# Fitting a nanobody to a helical face of FliT

The site on this target poses a problem of mixed chemistry. Its helical surface sets leucine and phenylalanine side chains, which favor burial, beside acidic ones, which are costly to remove from water without a polar partner. A binder has to accommodate both kinds at once.

The target is flagellar protein FliT from a Candidatus Manganitrophaceae bacterium, and the binder is a nanobody of 118 residues. Every structure and outcome here is a computed prediction, and none comes from an experiment.

Target sequence: MSELTIYKTICCLSEDLLLFAKTGAWDEMITTEEKRRALIEQVKMLSENGRLTEKESGQKVDLIQRILSADTETKTWVEQRMILLQNGFKTERRLLKTYGSHALS

Starting nanobody: EVQLQESGGGLVQAGGSLRLSCAASGSISSSAIMGWYRQAPGKQREVVAVISSSGNTHYVDSVKGRFTISRDNAKNTVYLQMNSLKPEDTAVYYCNVRSTDPGYSDEWGKGTLVTVSS

Here is the predicted structure of the unmutated complex.
Amino acid sequence: MSELTIYKTICCLSEDLLLFAKTGAWDEMITTEEKRRALIEQVKMLSENGRLTEKESGQKVDLIQRILSADTETKTWVEQRMILLQNGFKTERRLLKTYGSHALS
Amino acid sequence: EVQLQESGGGLVQAGGSLRLSCAASGSISSSAIMGWYRQAPGKQREVVAVISSSGNTHYVDSVKGRFTISRDNAKNTVYLQMNSLKPEDTAVYYCNVRSTDPGYSDEWGKGTLVTVSS
Repeated sequence: MSELTIYKTICCLSEDLLLFAKTGAWDEMITTEEKRRALIEQVKMLSENGRLTEKESGQKVDLIQRILSADTETKTWVEQRMILLQNGFKTERRLLKTYGSHALS
Repeated sequence: EVQLQESGGGLVQAGGSLRLSCAASGSISSSAIMGWYRQAPGKQREVVAVISSSGNTHYVDSVKGRFTISRDNAKNTVYLQMNSLKPEDTAVYYCNVRSTDPGYSDEWGKGTLVTVSS
């Protein structure tokens, strides 16, 4: 996969995570985050060889902005759910740990 | 490219039921998430229900217990059974397909109007 194709896939998964947070699909969120994390590791390896055109670099920036926007909104939905649950299920606590402390470059 | 065609909308009294159908033409990714969204006048489009690629169904709180999403993979069709309809359910309902596979794009139907009168 090309670097740009991997960023497109990460963006789709990030938007899927938001969809699942909005609909309370927590098990799907765990699976989706695992896929996304693996792709993030892949793209870090490819970014070290950087061969993007000016157009492709602009598309990458746009994709990163969409990913960050989706993650910010997803965090809000996850935090709201954790407040409602009081005792936090194992799944919800794992999601909060992921979104509350994770910084990706 | 996939094309989506919704049907089944109409005018119904509060407390009534409607069943929406969405037929997809073309190839759908095995990883696709299918769903129903709605947009009331002057509001943003919002998710109503989704069915994951594994077949699990999920709903927003406002429709839980009243709406049921299902799919028939042989017919490439997704359904939304809407029971106990309320005036606040009045909206244009859109079918959606989301995919993470390269070569597939997200697709939207044109929408079908549901009007629930009090």

Numbering runs sequentially along each chain, without an antibody numbering scheme. Mutations are always in the binder, and each candidate is compared with the template, meaning the best design so far.

In the starting model, the binder's Ile33 in CDR1 rests on the target's Asp16 and Phe20. Framework Val47 and CDR2 Val50 cover the target's Leu19 and Thr23, while CDR2 Asn56 and His58 hydrogen-bond to its Glu28. From CDR3, Arg98 forms salt bridges with the target's Glu15 and Asp16, Thr100 lies against its Cys12, and Pro102 meets its Thr5.

## S54H

What is the binding outcome of S54H? A large predicted reduction. Ser54 in CDR2 only grazes the target's Glu28, and with histidine there the binder has no reliable placement. The ring may be too bulky, but there are no new contacts to test that idea.

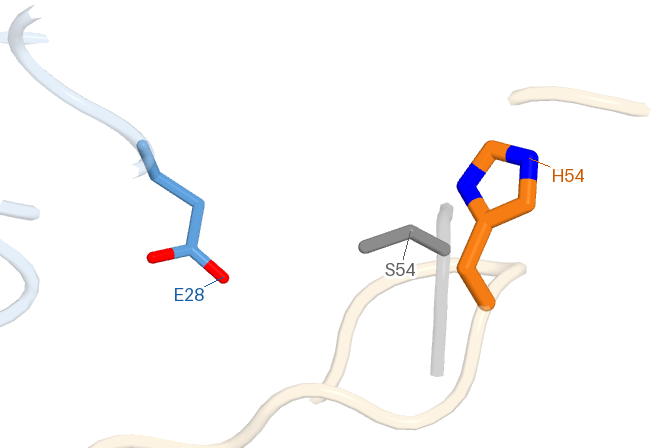
S54H near the target's Glu28, overlaid on the template's pose, with the old side chain gray, the new one orange and target residues blue. Only one of the repeated predictions is pictured each time, with dashes for its possible hydrogen bonds; a bond that most other predictions lack is treated as absent in the text.

## H58N

Keep, cut or indifferent on H58N? Cut; predicted binding worsens sharply. His58 lies against the target's Thr23, Ala25 and Glu28 and hydrogen-bonds to that glutamate. The asparagine candidate yields no dependable complex, perhaps because a small amide cannot replace the ring's packing surface.

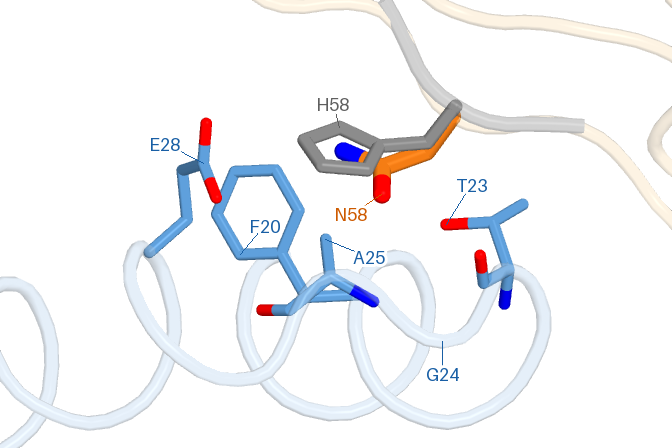
H58N overlaid on the template's pose, near the target's Thr23, Ala25 and Glu28.

## V50I, S52D, R98K and S99T

Do V50I, S52D, R98K and S99T together make a weaker binder? Yes, a far weaker one is predicted. In the template, Val50 covers the target's Leu19 and Thr23, Ser52 skims Glu28, Arg98 pairs with Glu15 and Asp16, and Ser99 skims Cys12. The candidate finds no convincing pose. Placing an acid near Glu28 and trading away arginine's broad charged group are plausible costs, but neither is isolated here.

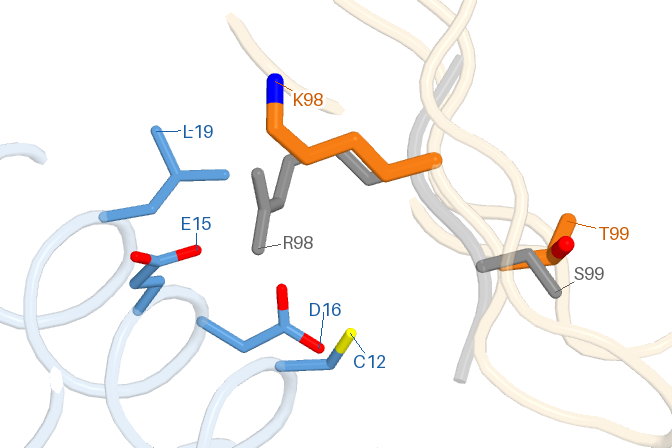
R98K and S99T overlaid on the template's pose, near the target's Cys12, Glu15, Asp16 and Leu19.

## H58K, R98Y, S99N and P102I

What would you expect from H58K, R98Y, S99N and P102I? Probably much weaker binding. The set removes the ring beside the target's Glu28 and the positive charge facing Glu15 and Asp16, and alters the residues near Cys12 and Thr5. No trustworthy pose emerges, and the blame cannot be divided.

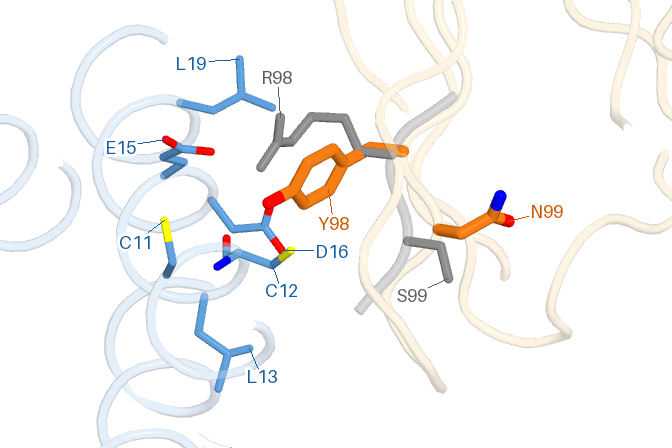
R98Y and S99N overlaid on the template's pose, near the target's Cys12, Glu15 and Asp16.

## A32K

How does binding fare with A32K? It is predicted to improve. Neither alanine nor lysine at this CDR1 position holds a steady contact with the target, so the visible gains lie elsewhere. The binder's Ser52 now meets the target's Phe20, Ser54 hydrogen-bonds to Glu28, and Arg98 leans on Leu19. Framework Lys64 also escapes a like-charge approach to the target's Arg81.

Extra positive charge may suit this acidic face, though that is an inference. A32K is carried forward in the new template.

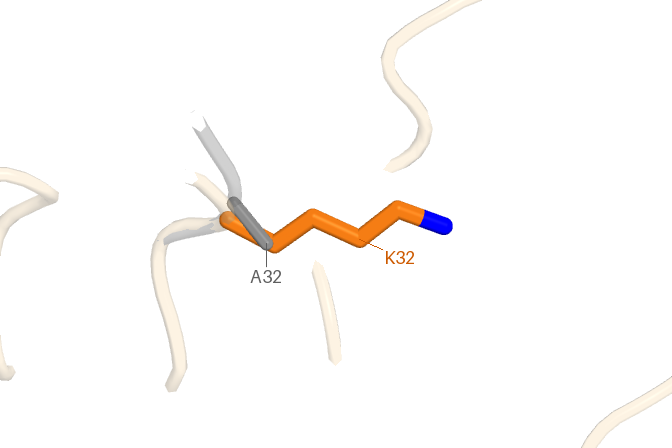
A32K, with no target residue close enough to draw.

## Y104R

What is your call on Y104R? Indifferent; predicted binding is about flat. This CDR3 position makes no lasting contact as tyrosine or as arginine, so the added charge has no evident partner. The template keeps Tyr104.

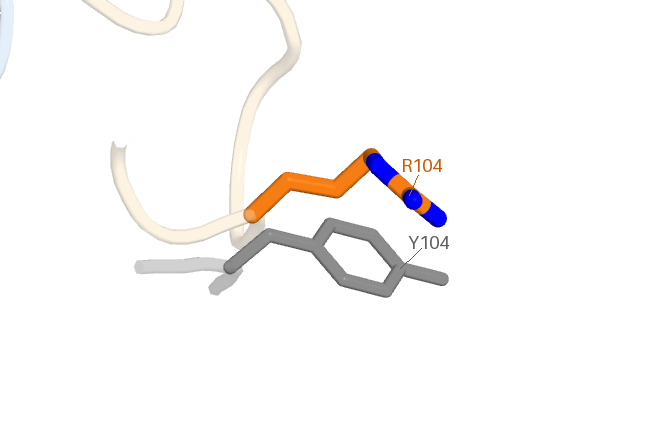
Y104R, with no target residue within drawing range.

## H58N on the A32K template

Does H58N weaken binding once Lys32 is present? Yes, the prediction is plainly weaker. Asn58 touches the target's Thr23 and Ala25 but gives up histidine's packing and hydrogen bond with Glu28. The binder's Ser52 also leaves Phe20, and Ser54 loses its bond to Glu28. Asparagine does worse in both backgrounds, suggesting that the ring helps seat CDR2 as a whole.

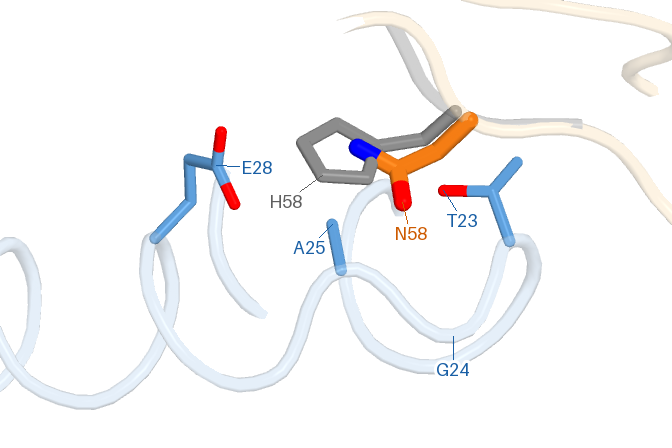
H58N beside the target's Thr23, Gly24, Ala25 and Glu28.

## V50A, S54A, S99N and P102M

What should V50A, S54A, S99N and P102M do to binding? Probably weaken it greatly. The alanines trim the side chain covering the target's Leu19 and Thr23 and remove a hydroxyl bonded to Glu28. The other mutations replace a serine near Cys12 and the proline that now rests on Lys8. The binder has no settled placement, and any of these could contribute.

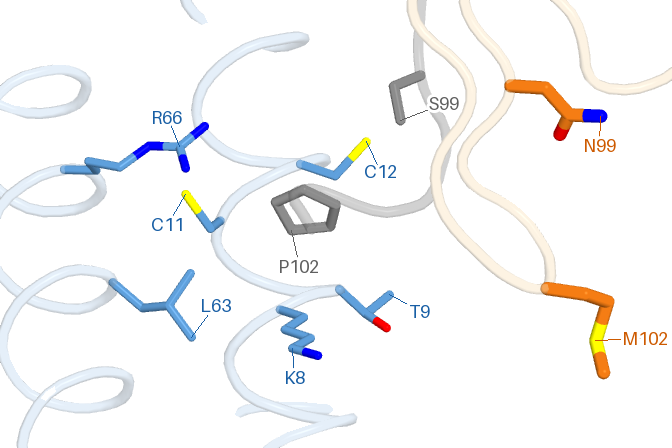
P102M and S99N overlaid on the template's pose, near the target's Lys8, Thr9 and Cys12.

## S52D

What is the outcome of S52D alone? A large predicted loss of binding. Ser52 sits against the target's Phe20 and Glu28 and hydrogen-bonds to the latter, whereas aspartate brings a negative charge up to that glutamate. The binder's Ser54 and Asn56 also lose their bonds to Glu28, and Ile33 comes off Asp16. Repulsion probably unsettles the whole neighborhood.

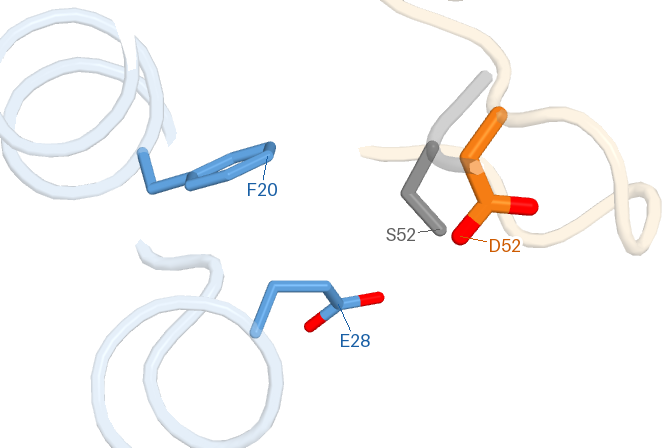
S52D beside the target's Phe20 and Glu28.

## P102W

Would you keep or cut P102W? Cut; modelled binding is far worse. Pro102 rests on the target's Lys8, and the tryptophan candidate gives no credible pose. The mutation adds bulk and removes proline's restraint on the CDR3 backbone, and either might matter.

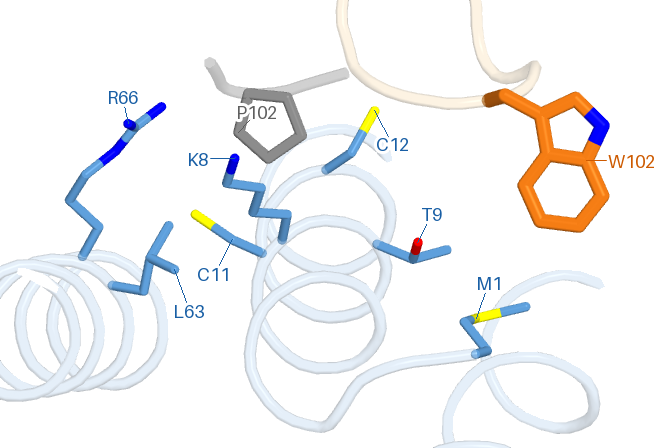
P102W overlaid on the template's pose, near the target's Lys8, Thr9 and Cys12.

## P102I

Does P102I make this a weaker binder? Yes, plainly weaker by prediction. Isoleucine trades contact with the target's Lys8 for Met1 and Thr9, and the binder's Tyr104 reaches Cys12. Meanwhile Ser54 loses its hydrogen bond to Glu28 and Arg98 leaves Leu19. Since both isoleucine and tryptophan fall short, proline's effect on loop shape may count for more than added hydrophobic surface.

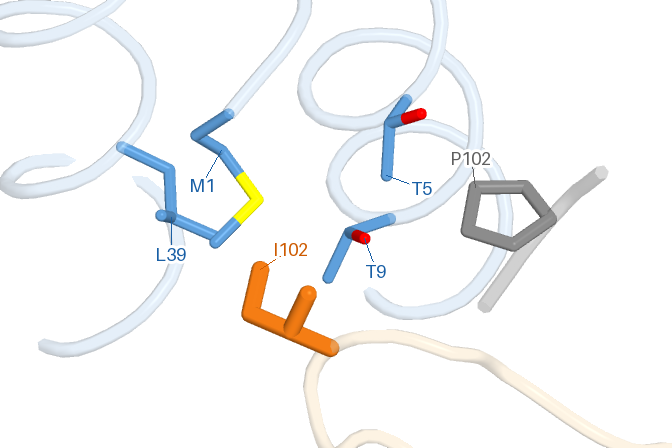
P102I near the target's Met1, Thr5 and Thr9, with the old binder overlaid on the new pose.

## S52W

What do you expect of S52W? Probably far weaker binding. Serine fits against the target's Phe20 and Glu28, while tryptophan leaves the complex without a reliable arrangement. An aromatic partner for Phe20 sounds attractive, but the space is likely too tight for an indole.

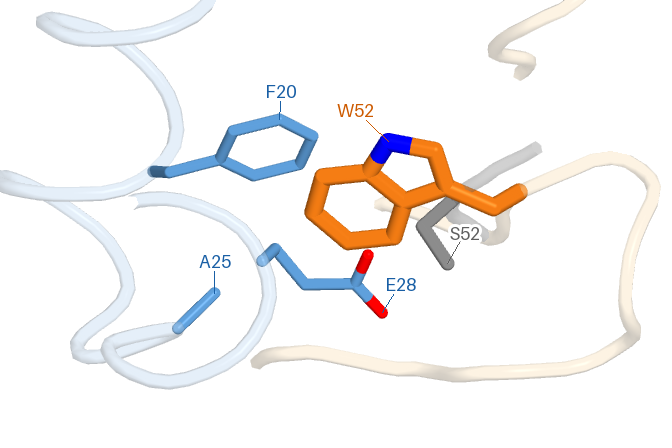
S52W overlaid on the template's pose, near the target's Phe20, Ala25 and Glu28.

## T100W

Where does T100W leave binding? Greatly reduced, in the prediction. Thr100 has no steady target contact in this template, yet tryptophan there prevents any convincing placement. Lost contacts do not explain this; crowding or a distorted CDR3 might.

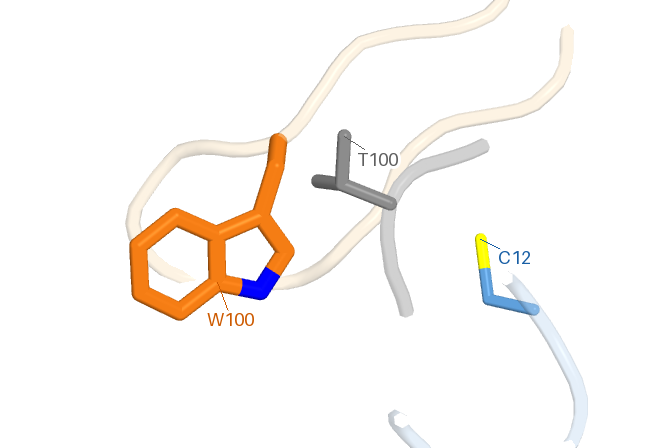
T100W overlaid on the template's pose, near the target's Cys12.

## S99T

Keep, cut or indifferent on S99T? Cut; computed binding falls steeply. Ser99 just brushes the target's Cys12, and threonine makes no regular contact. The binder shifts, and its Ser52 loses hold of Phe20 and Glu28, hydrogen bond included. Branching next to the backbone may reshape CDR3, with effects reaching across to CDR2.

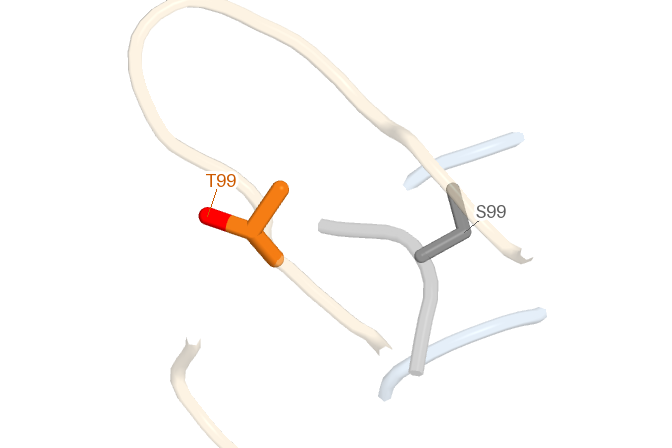
S99T with the old binder overlaid on the new pose and no target residue near enough to draw.

## Y59T

Is the binder weaker with Y59T? Yes, it is predicted to be much weaker. Tyr59 in CDR2 hardly meets the target's Thr23, but the threonine candidate has no dependable pose. So light a contact does not account for the drop. The tyrosine may instead support the nanobody's own structure beside His58.

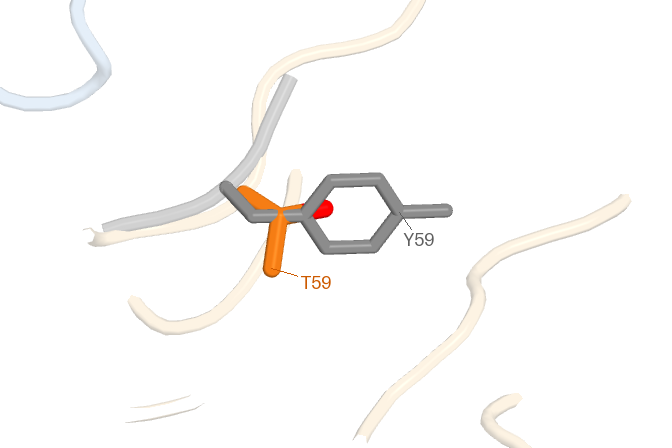
Y59T overlaid on the template's pose, with no target residue in drawing range.

## N56K

What would N56K do to binding, if anything? Probably next to nothing. Asn56 hydrogen-bonds to the target's Glu28, whereas lysine only grazes Asp27 and Glu28. The binder's Ser54 loses its bond to Glu28 too, and Lys64 again approaches the target's Arg81. General attraction to the acids may offset these costs. The template keeps Asn56.

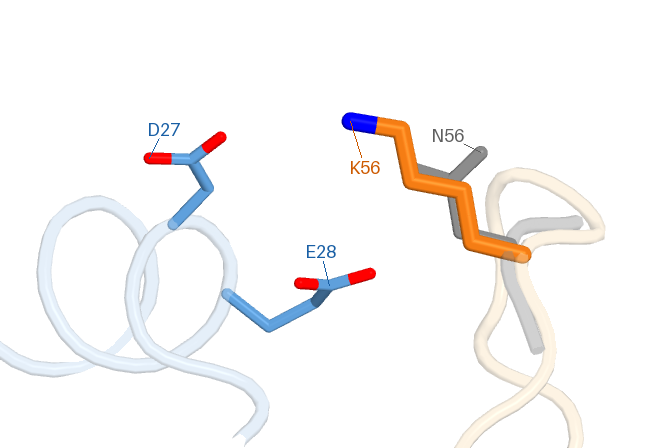
N56K beside the target's Asp27 and Glu28.

## S31M, M34V, S52T and Y104R

What is the binding outcome of S31M, M34V, S52T and Y104R? A predicted improvement. Positions 31 and 34 in CDR1 and 104 in CDR3 have no steady target contact before or after. Thr52 stays on the target's Phe20 but gives up serine's packing and hydrogen bond with Glu28, and Ser54 loses its bond there as well.

In exchange, the binder's Lys32 forms a salt bridge with the target's Asp16, and Ile33 extends onto Leu19. A better seated CDR1 may outweigh the losses, although no single mutation can take the credit. All four enter the template.

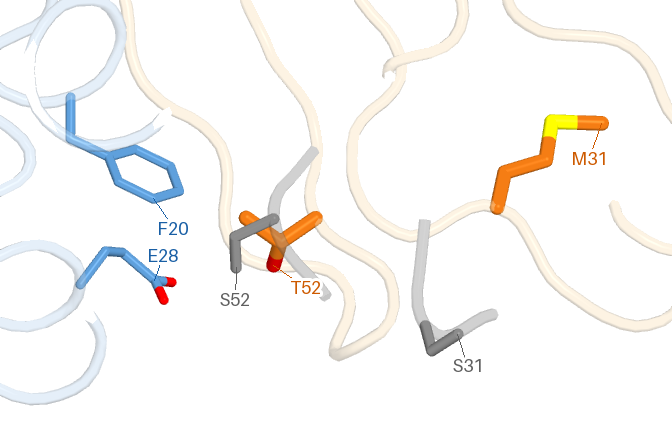
S52T and S31M, shown with the target's Phe20 and Glu28.

## T52R, S54V, H58F and Y59H

What is your call on T52R, S54V, H58F and Y59H? Cut; predicted binding is far worse. In the template, Thr52 meets the target's Phe20 and His58 covers Thr23, Ala25 and Glu28, while Ser54 and Tyr59 make little or no contact. The rebuilt CDR2 finds no reliable pose. A bulky residue at 52 echoes S52W, but the other mutations may matter as much.

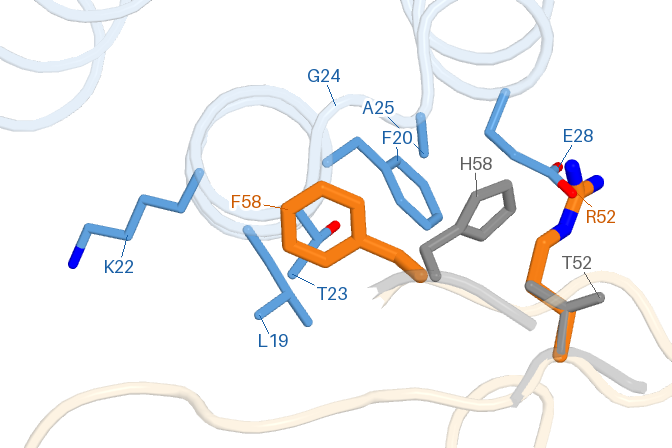
T52R and H58F overlaid on the template's pose, near the target's Phe20, Thr23, Ala25 and Glu28.

## G103P

Does G103P make a weaker binder? Not weaker; it is predicted to be stronger. Gly103 skims the target's Lys8, and proline has no steady contact of its own. Next door, Pro102 gains Cys12 and releases Thr5, and framework Tyr37 comes onto the target's Leu19. Arg98 moves its backbone hydrogen bond from Cys12 to Glu15 and loses its salt bridge with that glutamate.

Replacing flexible glycine with proline probably holds CDR3 in a shape that suits the helix. G103P is carried forward.

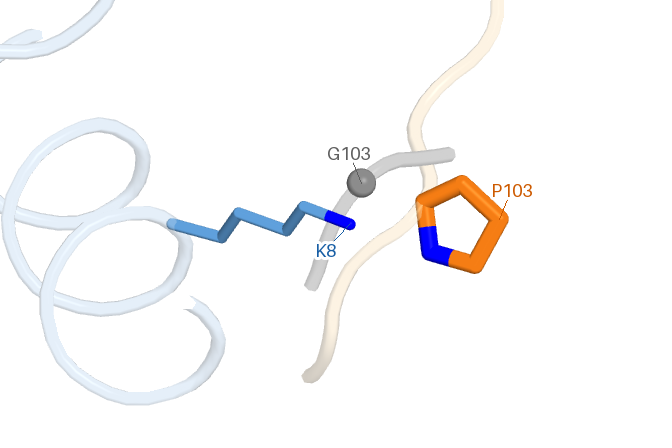
G103P near the target's Lys8.

## The resulting design

The best design combines S31M, A32K, M34V, S52T, G103P and Y104R. It is predicted to bind far better than the start, and its interface is modelled with confidence.

Final nanobody: EVQLQESGGGLVQAGGSLRLSCAASGSISSMKIVGWYRQAPGKQREVVAVITSSGNTHYVDSVKGRFTISRDNAKNTVYLQMNSLKPEDTAVYYCNVRSTDPPRSDEWGKGTLVTVSS

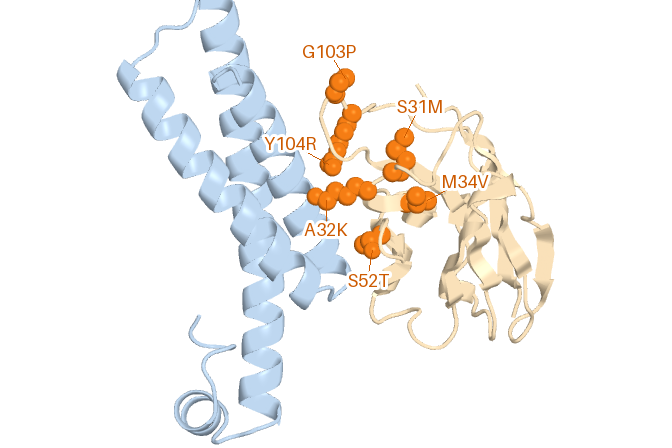
The whole final complex, with the target pale blue, the binder pale orange and side chains that differ from the start as orange spheres.

## What this target wants

The predictions favor positive side chains around the target's Asp16. In the final model, the binder's Lys32, Arg98 and Arg104 all form salt bridges with it, and the arginines also hydrogen-bond to the target's backbone, Arg98 at Glu15 and Arg104 at Cys12. Neither Lys32 nor Arg104 has a steady contact when first introduced, so their roles appear to depend on the surrounding loops.

Over the target's Leu19, Phe20 and Thr23, the models favor nonpolar packing, supplied by the binder's Ile33, Tyr37, Val47 and Val50. Position 52 does best with a small, uncharged side chain such as threonine against Phe20. Near the target's Ala25 and Glu28, histidine is preferred at 58, while Asn56 offers a hydrogen bond that lysine can forgo at little predicted cost. In CDR3, the predictions favor prolines at 102 and 103, with Pro102 lying on the target's Lys8, Thr9 and Cys12.

They disfavor an acid at 52 beside Glu28, large rings at 52, 54, 100 and 102, and threonine in place of Ser99 or Tyr59. Those last positions scarcely reach the target, so sparse contact is no sign that a residue can be changed freely.